# Editing a nanobody against a TetR-family regulator

The target was a TetR-family transcriptional regulator from Actinomycetes.

Target sequence: MTMAKRDTYTPDSLLAVAVEVFNERGYDGTSMEHLSQAAGISKSSIYHHVRGKEELLERAVGRALEGLFAILDEPGAVRGRAIERLEFVTRRTTQVLMAELPYVTLLLRVRGNTRTERLALARRREFDQRMAGLLTAAVAEGDLRADMDVKLATRLLFGMINSLVEWYRPGAGARADEEVAAAVVRLAFDGLRT

Starting nanobody, numbered sequentially along the chain: QVQLVETGGGLVQPGGSLRLSCTASGFTIRYFTTNWVRQAPGKGLEWLSGITGFFGYTYYADSVKGRFTISRDNAKNTLYLQMNSLQPDDTAVYFCAKAPPKKYFDPGEIDAQDYWGQGTQVTVSS

The two are predicted to dock like this:
């Protein structure tokens, strides 16, 4: 575990430390004292930056959600045949997951015990539904096989993408990351095409 | 194409109120942090207020806290700034701005915004 420098904390650097601790201990299992120890500053100093650990959770999960939902506004997601848009969103989702690994990991682990977590779960379901909508549209347009349950196919596709939180290690470089994203697309879409 | 268009500026007497609107196109406003920033004559940019994407968390500069209220209407893809108790030193061009997707919230980093509107003039005078 790498600790950030004590005397240079900004909201972003405190957030990065908090996410590390949340992912290690679980959000519910993290106290303000745990955050104080990990950040190397007093609880009083943390409270100068944020109102408490729920604000840190909101910021971290919000960052992950903004990154993922931004994909849906990109030209490749809104233009063209549904299969092309689906492939684009799949590739971009994989790329965002790798680029924002700690934050997306936390998003995937929220439990629903707080209002913040319940809202985050609702937004995760919304993103899944947008993907399922693209799958349904691609079947209707004749580009994907019609003999698969769309809900199941969506779940398996996200299972493949989300598995990266268990083994992917940042720092391999942009070319290596693109190869991972391309592999996800190739595995998913060679099995789904008509 | 991403666009932000501010409206609602104008001339108002001291103590008056004004509501600014910022209509977004080319992106979905509820996904991102958006901000209000102003520039008084001969001065630099001053961050005023921000609202976070999905959770709608609001932040204010001390100079406007209690007088200004940020809000948005997601169905209209529009950001608002309600300004009350206006004084002559509130005279400025008011801009709305969109933060980049990877930026969570940073009220002090005006230069890091992705896109800016053209601005709307607010003048507070007798």
């Amino acid at each position: 575990m790498t600790m950030a420098k004590r005397d240079t904390y900004t909201p972003d650097s405190l957030l990065a430390v908090a996410v590390e601790v949340f992912n290690e201990r679980g959000y519910d299992g993290t106290s303000m004292e745990h955050l104080s120890q990990a950040a190397g500053i007093s609880k009083s100093s943390i409270y100068h930056h944020v109102r408490g650990k729920e604000e840190l959770l909101e910021r971290a999960v919000g960052r992950a959600l903004e990154g993922l939902f931004a994909i849906l506004d990109e030209p490749g997601a809104v233009r063209g045949r549904a299969i092309e848009r689906l492939e684009f969103v799949t590739r971009r989702t994989t790329q965002v997951l790798m680029a924002e690994l700690p934050y997306v990991t936390l998003l995937l682990r929220v439990r629903g015990n707080t209002r913040t977590e319940r809202l985050a779960l609702a937004r995760r379901r919304e993103f899944d539904q947008r993907m399922a909508g693209l799958l349904t549209a691609a079947v209707a347009e004749g580009d994907l096989r019609a003999d698969m349950d769309v809900k199941l196919a969506t779940r398996l596709l996200f299972g493949m993408i989300n598995s990266l939180v268990e083994w992917y290690r940042p720092g391999a470089g942009a070319r290596a990351d693109e190869e991972v994203a391309a592999a996800v697309v190739r595995l998913a879409f060679d099995g789904l095409r008509t | 194409q991403v666009q932000l268009v501010e409206t609602g500026g104008g001339l108002v007497q001291p103590g008056g109120s004004l509501r600014l609107s910022c209509t977004a196109s080319g992106f979905t406003i509820r996904y991102f942090t958006t901000n209000w920033v102003r520039q008084a004559p001969g001065k630099g940019l001053e961050w005023l207020s921000g609202i976070t994407g999905f959770f709608g968390y609001t932040y204010y500069a001390d100079s406007v806290k209690g007088r200004f209220t940020i809000s948005r209407d997601n169905a209209k893809n529009t950001l608002y700034l309600q300004m009350n108790s206006l004084q002559p030193d509130d005279t400025a061009v008011y801009f709305c701005a969109k933060a980049p997707p990877k930026k969570y919230f940073d009220p002090g980093e005006i230069d890091a915004q992705d896109y800016w509107g053209q601005g709307t003039q607010v003048t507070v005078s007798s």

Every structure and binding outcome here came from computation, not experimental measurement.

## Variant 1

The binder edits were threonine 28 to alanine, phenylalanine 32 to tyrosine and tyrosine 59 to phenylalanine. Thr28 had hydrogen-bonded to target Asp73, Phe32 had rested on target Ala70, and Tyr59 had hydrogen-bonded to target Arg59.

The modelled interface deteriorated, leaving the starting design as the incumbent. The variant could not be placed reliably on the target. Removing hydrogen-bonding hydroxyls may have hurt, but no single edit could be blamed.

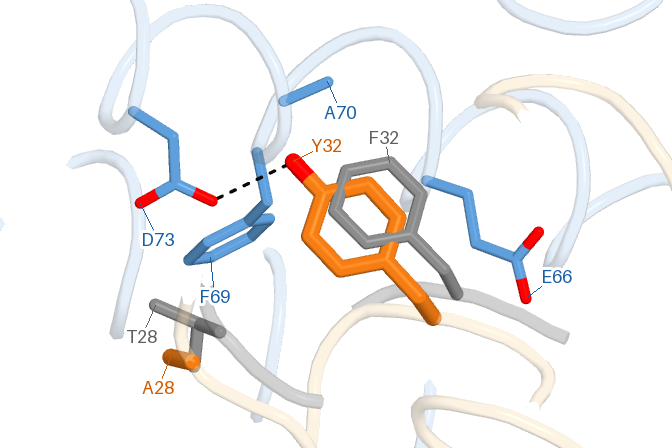
Phenylalanine 32 to tyrosine and threonine 28 to alanine, with old side chains gray, new ones orange, and target residues, including Ala70 and Asp73, blue. Only one of the repeated predictions is pictured each time, with dashes for its possible hydrogen bonds; the text goes by what most predictions agree on, which may be fewer bonds.

## Variant 2

In CDR1, the edit was phenylalanine 27 to leucine. Phe27 had only grazed target Asp73.

Predicted affinity was much higher, and this became the incumbent. Leu27 was just as peripheral. Elsewhere, binder Lys102 settled against target Arg63 despite their like charges, while some packing on target Glu66 and Ala70 disappeared. These contacts did not explain the gain; perhaps leucine let the loop sit more comfortably.

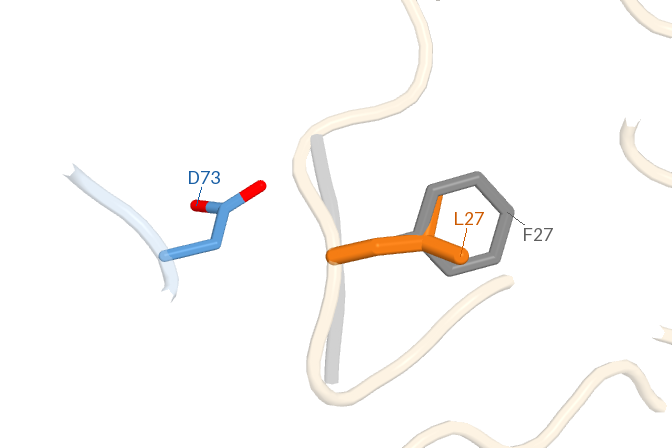
Phenylalanine 27 to leucine, beside target Asp73.

## Variant 3

Next came tyrosine 31 to asparagine. Tyr31 had lain against target Phe69 and Asp73 and hydrogen-bonded to target Arg130.

The edit was predicted to be harmful and was dropped. Asn31 retained only the Phe69 contact, and binder Thr28 lost its side-chain bond to Asp73. New backbone bonds to target Glu66 apparently could not make up for the ring's reach.

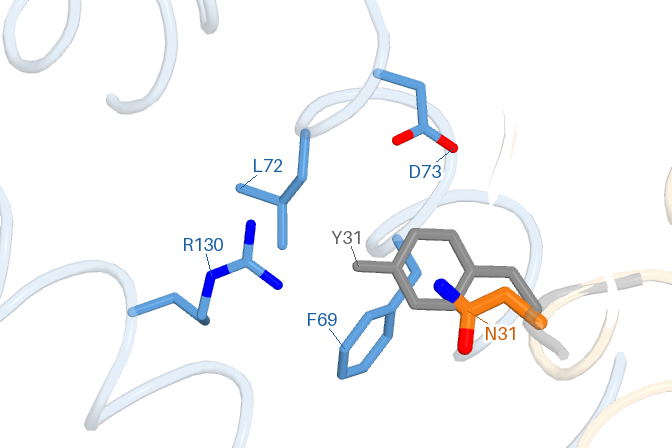
Tyrosine 31 to asparagine, with target Phe69, Asp73 and Arg130.

## Variant 4

This variant combined tyrosine 57 to serine, tyrosine 104 to alanine and phenylalanine 105 to leucine. In CDR2, Tyr57 had leaned on target Glu58. In CDR3, Tyr104 had packed against target Arg59, which Phe105 merely brushed.

The modelled interface improved, and all three edits were carried forward. Ser57 hydrogen-bonded to Glu58, Ala104 and Leu105 made no lasting target contact, and the backbone of binder Thr33 bonded to target Glu66. A small hydroxyl group plausibly suited the carboxylate better than a ring did, though that edit was not isolated.

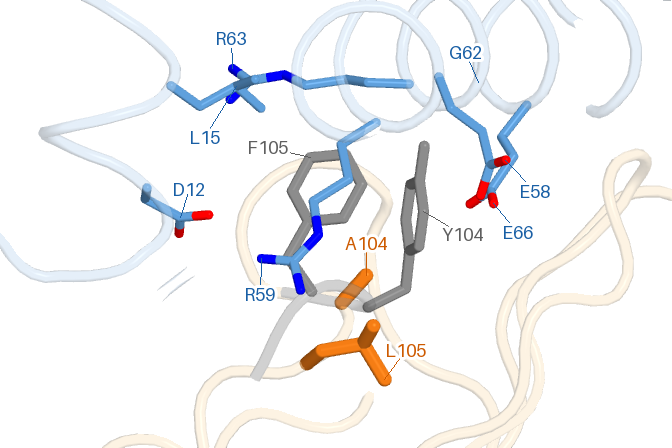
Tyrosine 104 to alanine and phenylalanine 105 to leucine, near target Arg59 and Arg63.

## Variant 5

The lone edit was glycine 26 to asparagine, at a CDR1 position that scarcely reached target Asp73.

Predicted binding was essentially unchanged, so the incumbent stayed. Asn26 made equally little contact, suggesting that this position lay outside the working interface.

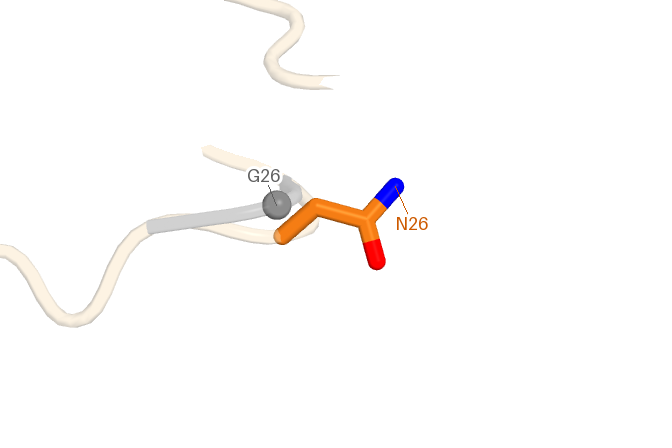
Glycine 26 to asparagine, with no target residue near enough to draw.

## Variant 6

Adjacent CDR2 residues changed together: glycine 53 to tyrosine and phenylalanine 54 to tryptophan. Gly53 had skimmed target Glu66, while Phe54 had nestled among target Leu65, Phe69 and Arg123.

The pair was predicted to be severely damaging and was discarded. No dependable bound arrangement emerged. Enlarging both neighbours may have overcrowded a closely fitting loop.

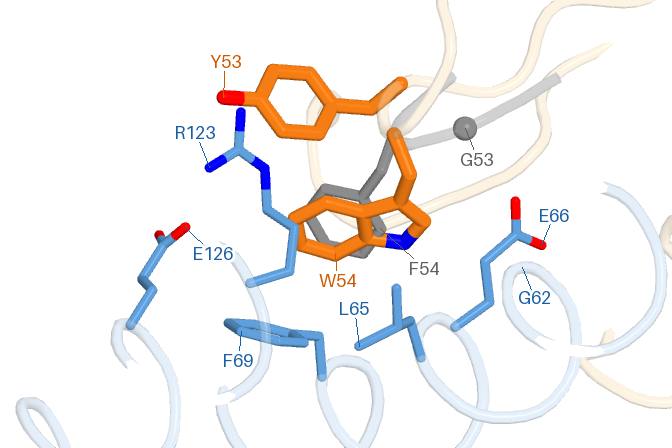
Glycine 53 to tyrosine and phenylalanine 54 to tryptophan, with target Leu65, Glu66, Phe69 and Arg123.

## Variant 7

The edits were phenylalanine 32 to valine, phenylalanine 55 to tyrosine and lysine 102 to proline. Phe32 had contacted target Ala70, and Lys102 target Arg63. Phe55 had covered target Glu58, Val61, Gly62, Leu65, Thr116 and Leu119.

Together they were predicted to be tolerated, without displacing the incumbent. Val32 lost Ala70, and Pro102 packed against target Glu66. Tyr55 kept the old patch except Leu65 and hydrogen-bonded to the Thr116 backbone. Retaining an aromatic ring probably preserved what mattered there, although gains and losses may also have cancelled.

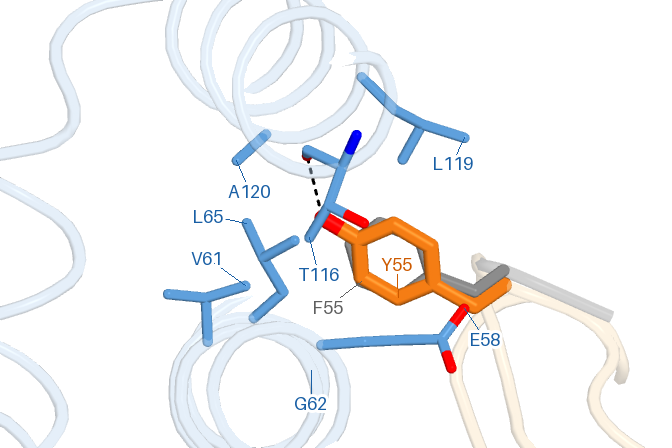
Phenylalanine 55 to tyrosine, among target Val61, Leu65, Thr116 and Leu119.

## Variant 8

Threonine 33 to arginine was paired with phenylalanine 54 to tryptophan. Thr33 had hydrogen-bonded to target Glu66 through backbone and side chain, and Phe54 had sat against target Leu65, Phe69 and Arg123.

Predicted affinity was far lower, and neither edit was kept. Trp54 held the same partners, but Arg33 hardly touched Glu66 and formed no salt bridge. Arginine was probably too long to replace threonine's close-range bonds, though tryptophan's bulk may also have contributed.

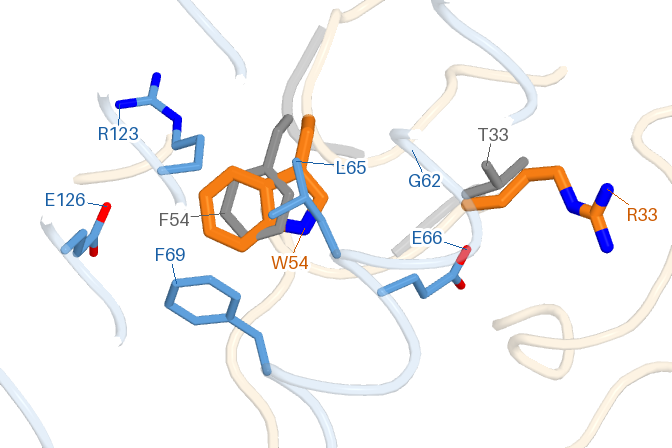
Threonine 33 to arginine and phenylalanine 54 to tryptophan, with target Glu66, Phe69 and Arg123.

## Variant 9

In CDR3, the edit was lysine 102 to alanine. Lys102 had lain alongside target Arg63.

This was predicted to be harmless but offered no gain, so the incumbent remained. Ala102 only brushed target Asp12 and Arg63. Lysine's packing therefore seemed dispensable, consistent with the earlier tolerance of proline.

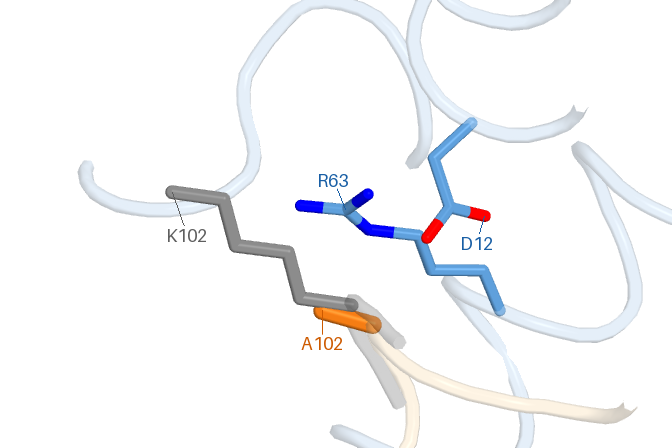
Lysine 102 to alanine, near target Asp12 and Arg63.

## Variant 10

This variant carried threonine 28 to isoleucine and serine 57 to phenylalanine. Thr28 had hydrogen-bonded to target Asp73 through backbone and side chain, and Ser57 had bonded to target Glu58.

The modelled interface deteriorated sharply, and the incumbent stood. Ile28 barely reached Asp73, while Phe57 lay against target Arg51 and Glu58 with no hydrogen bond. Each edit replaced a carboxylate's polar partner with a hydrophobic group, so either could have been costly.

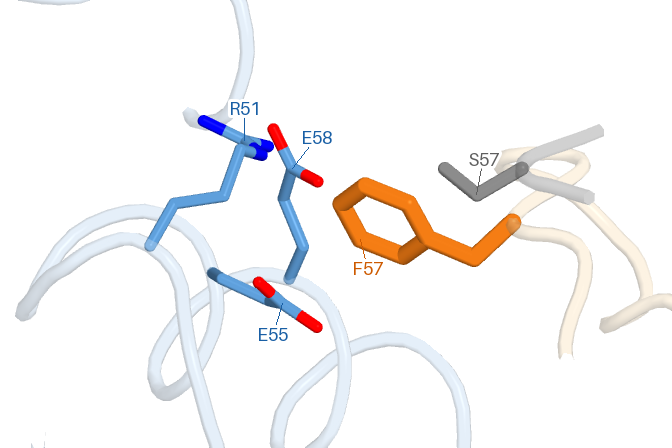
Serine 57 to phenylalanine, with target Arg51, Glu55 and Glu58.

## Variant 11

Threonine 28 to arginine came with glycine 53 to asparagine and phenylalanine 54 to tyrosine. Thr28 had bonded to target Asp73, Gly53 had grazed target Glu66, and Phe54 had engaged target Leu65, Phe69 and Arg123.

Predicted binding was greatly reduced, and the set was rejected. Arg28 formed a salt bridge with Asp73 but approached the like-charged target Arg130. Asn53 hydrogen-bonded to Glu66, while Tyr54 kept only Arg123. Lost hydrophobic packing and added repulsion may have outweighed the new polar contacts.

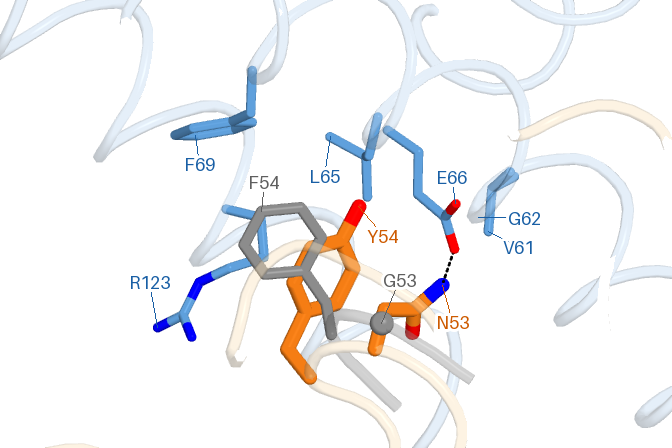
Glycine 53 to asparagine and phenylalanine 54 to tyrosine, with target Leu65, Glu66, Phe69 and Arg123.

## Variant 12

The edit was tyrosine 31 to isoleucine. As before, Tyr31 had spanned target Phe69 and Asp73 and hydrogen-bonded to target Arg130.

With isoleucine, predicted affinity was lower, so tyrosine stayed. Ile31 touched only Phe69, as asparagine had. Hydrophobicity alone apparently could not replace a long ring tipped with a hydroxyl.

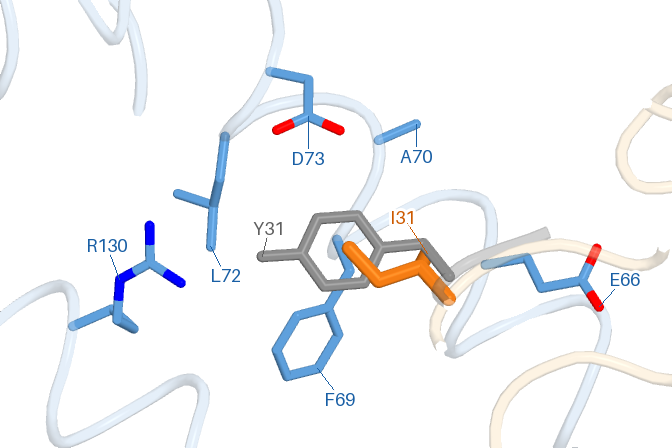
Tyrosine 31 to isoleucine, beside target Phe69, Asp73 and Arg130.

## Variant 13

Here the edits were threonine 28 to asparagine and tyrosine 59 to arginine. Thr28 had bonded to target Asp73. In the incumbent, binder Tyr59 hydrogen-bonded to target Glu55 and rested on target Arg59.

The combination was predicted to be very harmful and was set aside. Asn28 lost the Asp73 bonds, and the binder's new Arg59 sat close to the target's Arg59. Charge repulsion and missing hydrogen bonds were both plausible causes.

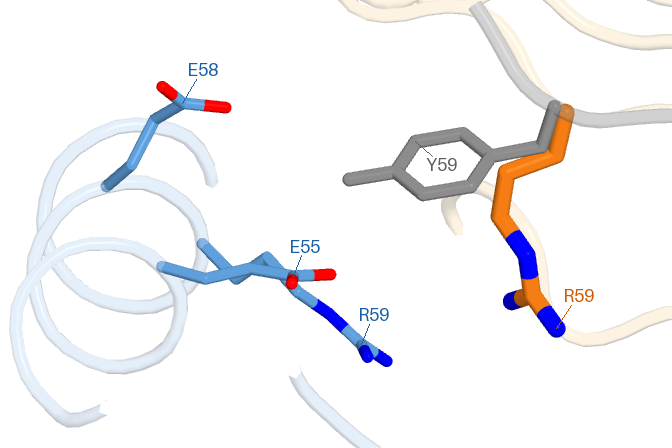
Binder tyrosine 59 to arginine, with target Glu55, Glu58 and Arg59.

## Variant 14

Phenylalanine 32 to histidine accompanied lysine 103 to serine. Phe32 had packed against target Ala70, and Lys103 had made only glancing contact with target Asp12.

The pair was predicted to be advantageous, giving a new incumbent. His32 kept Ala70, and Ser103 hydrogen-bonded to Asp12 through backbone and side chain. Target Glu66 also gained a backbone bond from binder Gly53 and packing from binder Phe54. A short hydroxyl side chain may again have suited a carboxylate, though the edits' contributions could not be separated.

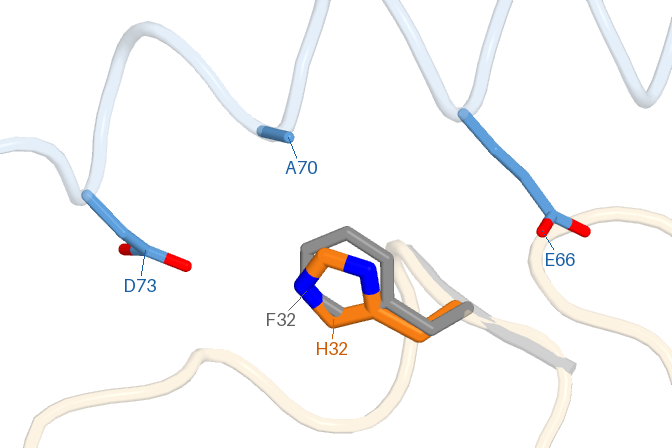
Phenylalanine 32 to histidine, near target Glu66, Ala70 and Asp73.

## Variant 15

The edits were tyrosine 31 to asparagine and serine 103 to histidine. Tyr31 had contacted target Phe69, Asp73 and Arg130, while Ser103 had bonded to target Asp12.

Predicted binding was about the same, and the incumbent was retained. His103 preserved the Asp12 bonds. Asn31 again kept only Phe69, and binder Thr28 lost its side-chain bond to Asp73. The contacts did not explain why these losses were tolerated this time; His103 or the edits adopted since variant 3 may have compensated.

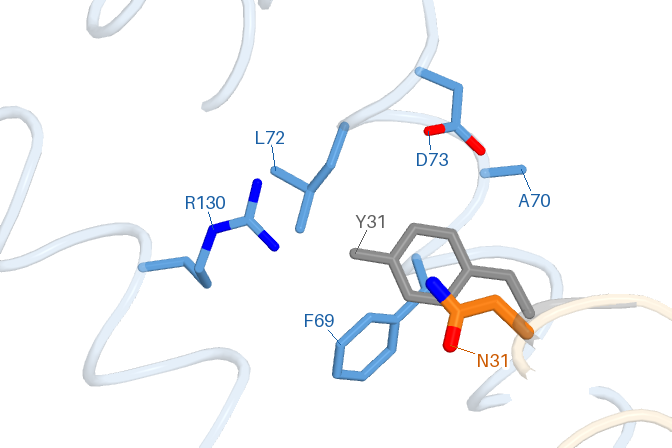
Tyrosine 31 to asparagine, shown with target Phe69, Asp73 and Arg130.

## The best design and what the target wants

Variant 14 was the best overall, with a confidently modelled interface and much higher predicted affinity than the start. It carried Leu27, His32, Ser57, Ser103, Ala104 and Leu105.

Final sequence: QVQLVETGGGLVQPGGSLRLSCTASGLTIRYHTTNWVRQAPGKGLEWLSGITGFFGSTYYADSVKGRFTISRDNAKNTLYLQMNSLQPDDTAVYFCAKAPPKSALDPGEIDAQDYWGQGTQVTVSS

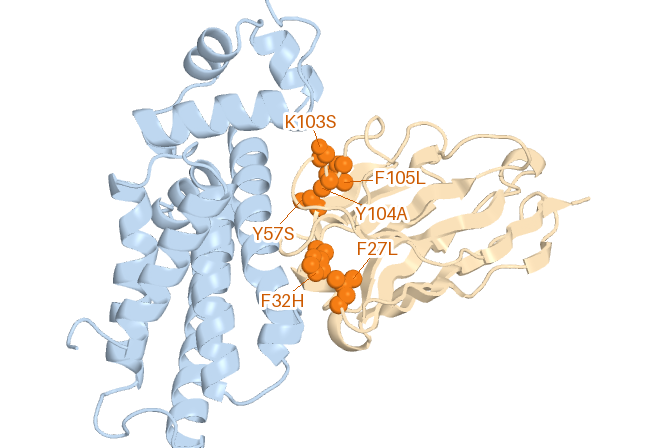
The final complex, with the target pale blue, the binder pale orange and side chains that differ from the start as orange spheres.

The predictions favored an aromatic core on the target's helices: binder Phe54 against target Leu65, Phe69 and Arg123, and phenylalanine or tyrosine at binder position 55 against target Val61, Gly62 and Leu119. Binder Tyr31, reaching target Phe69 and Arg130, was preferred in single edits, although one combination did without it.

Around that core, they favored hydroxyl groups facing acidic residues. Binder Thr28, Thr33, Ser57, Tyr59 and Ser103 met target Asp73, Glu66, Glu58, Glu55 and Asp12, respectively, and histidine also made the bonds at 103. Leucine at binder position 27 was strongly favored over phenylalanine despite minimal contact, while positions 26 and 102 tolerated the replacements tried.

The predictions argued against enlarging binder Gly53 or Phe54, replacing Thr28, or putting arginine at 33 or 59, though all of those warnings came from combined edits. Even near the target's acidic residues, they favored well-placed neutral hydrogen-bond donors over the variants that added positive charge.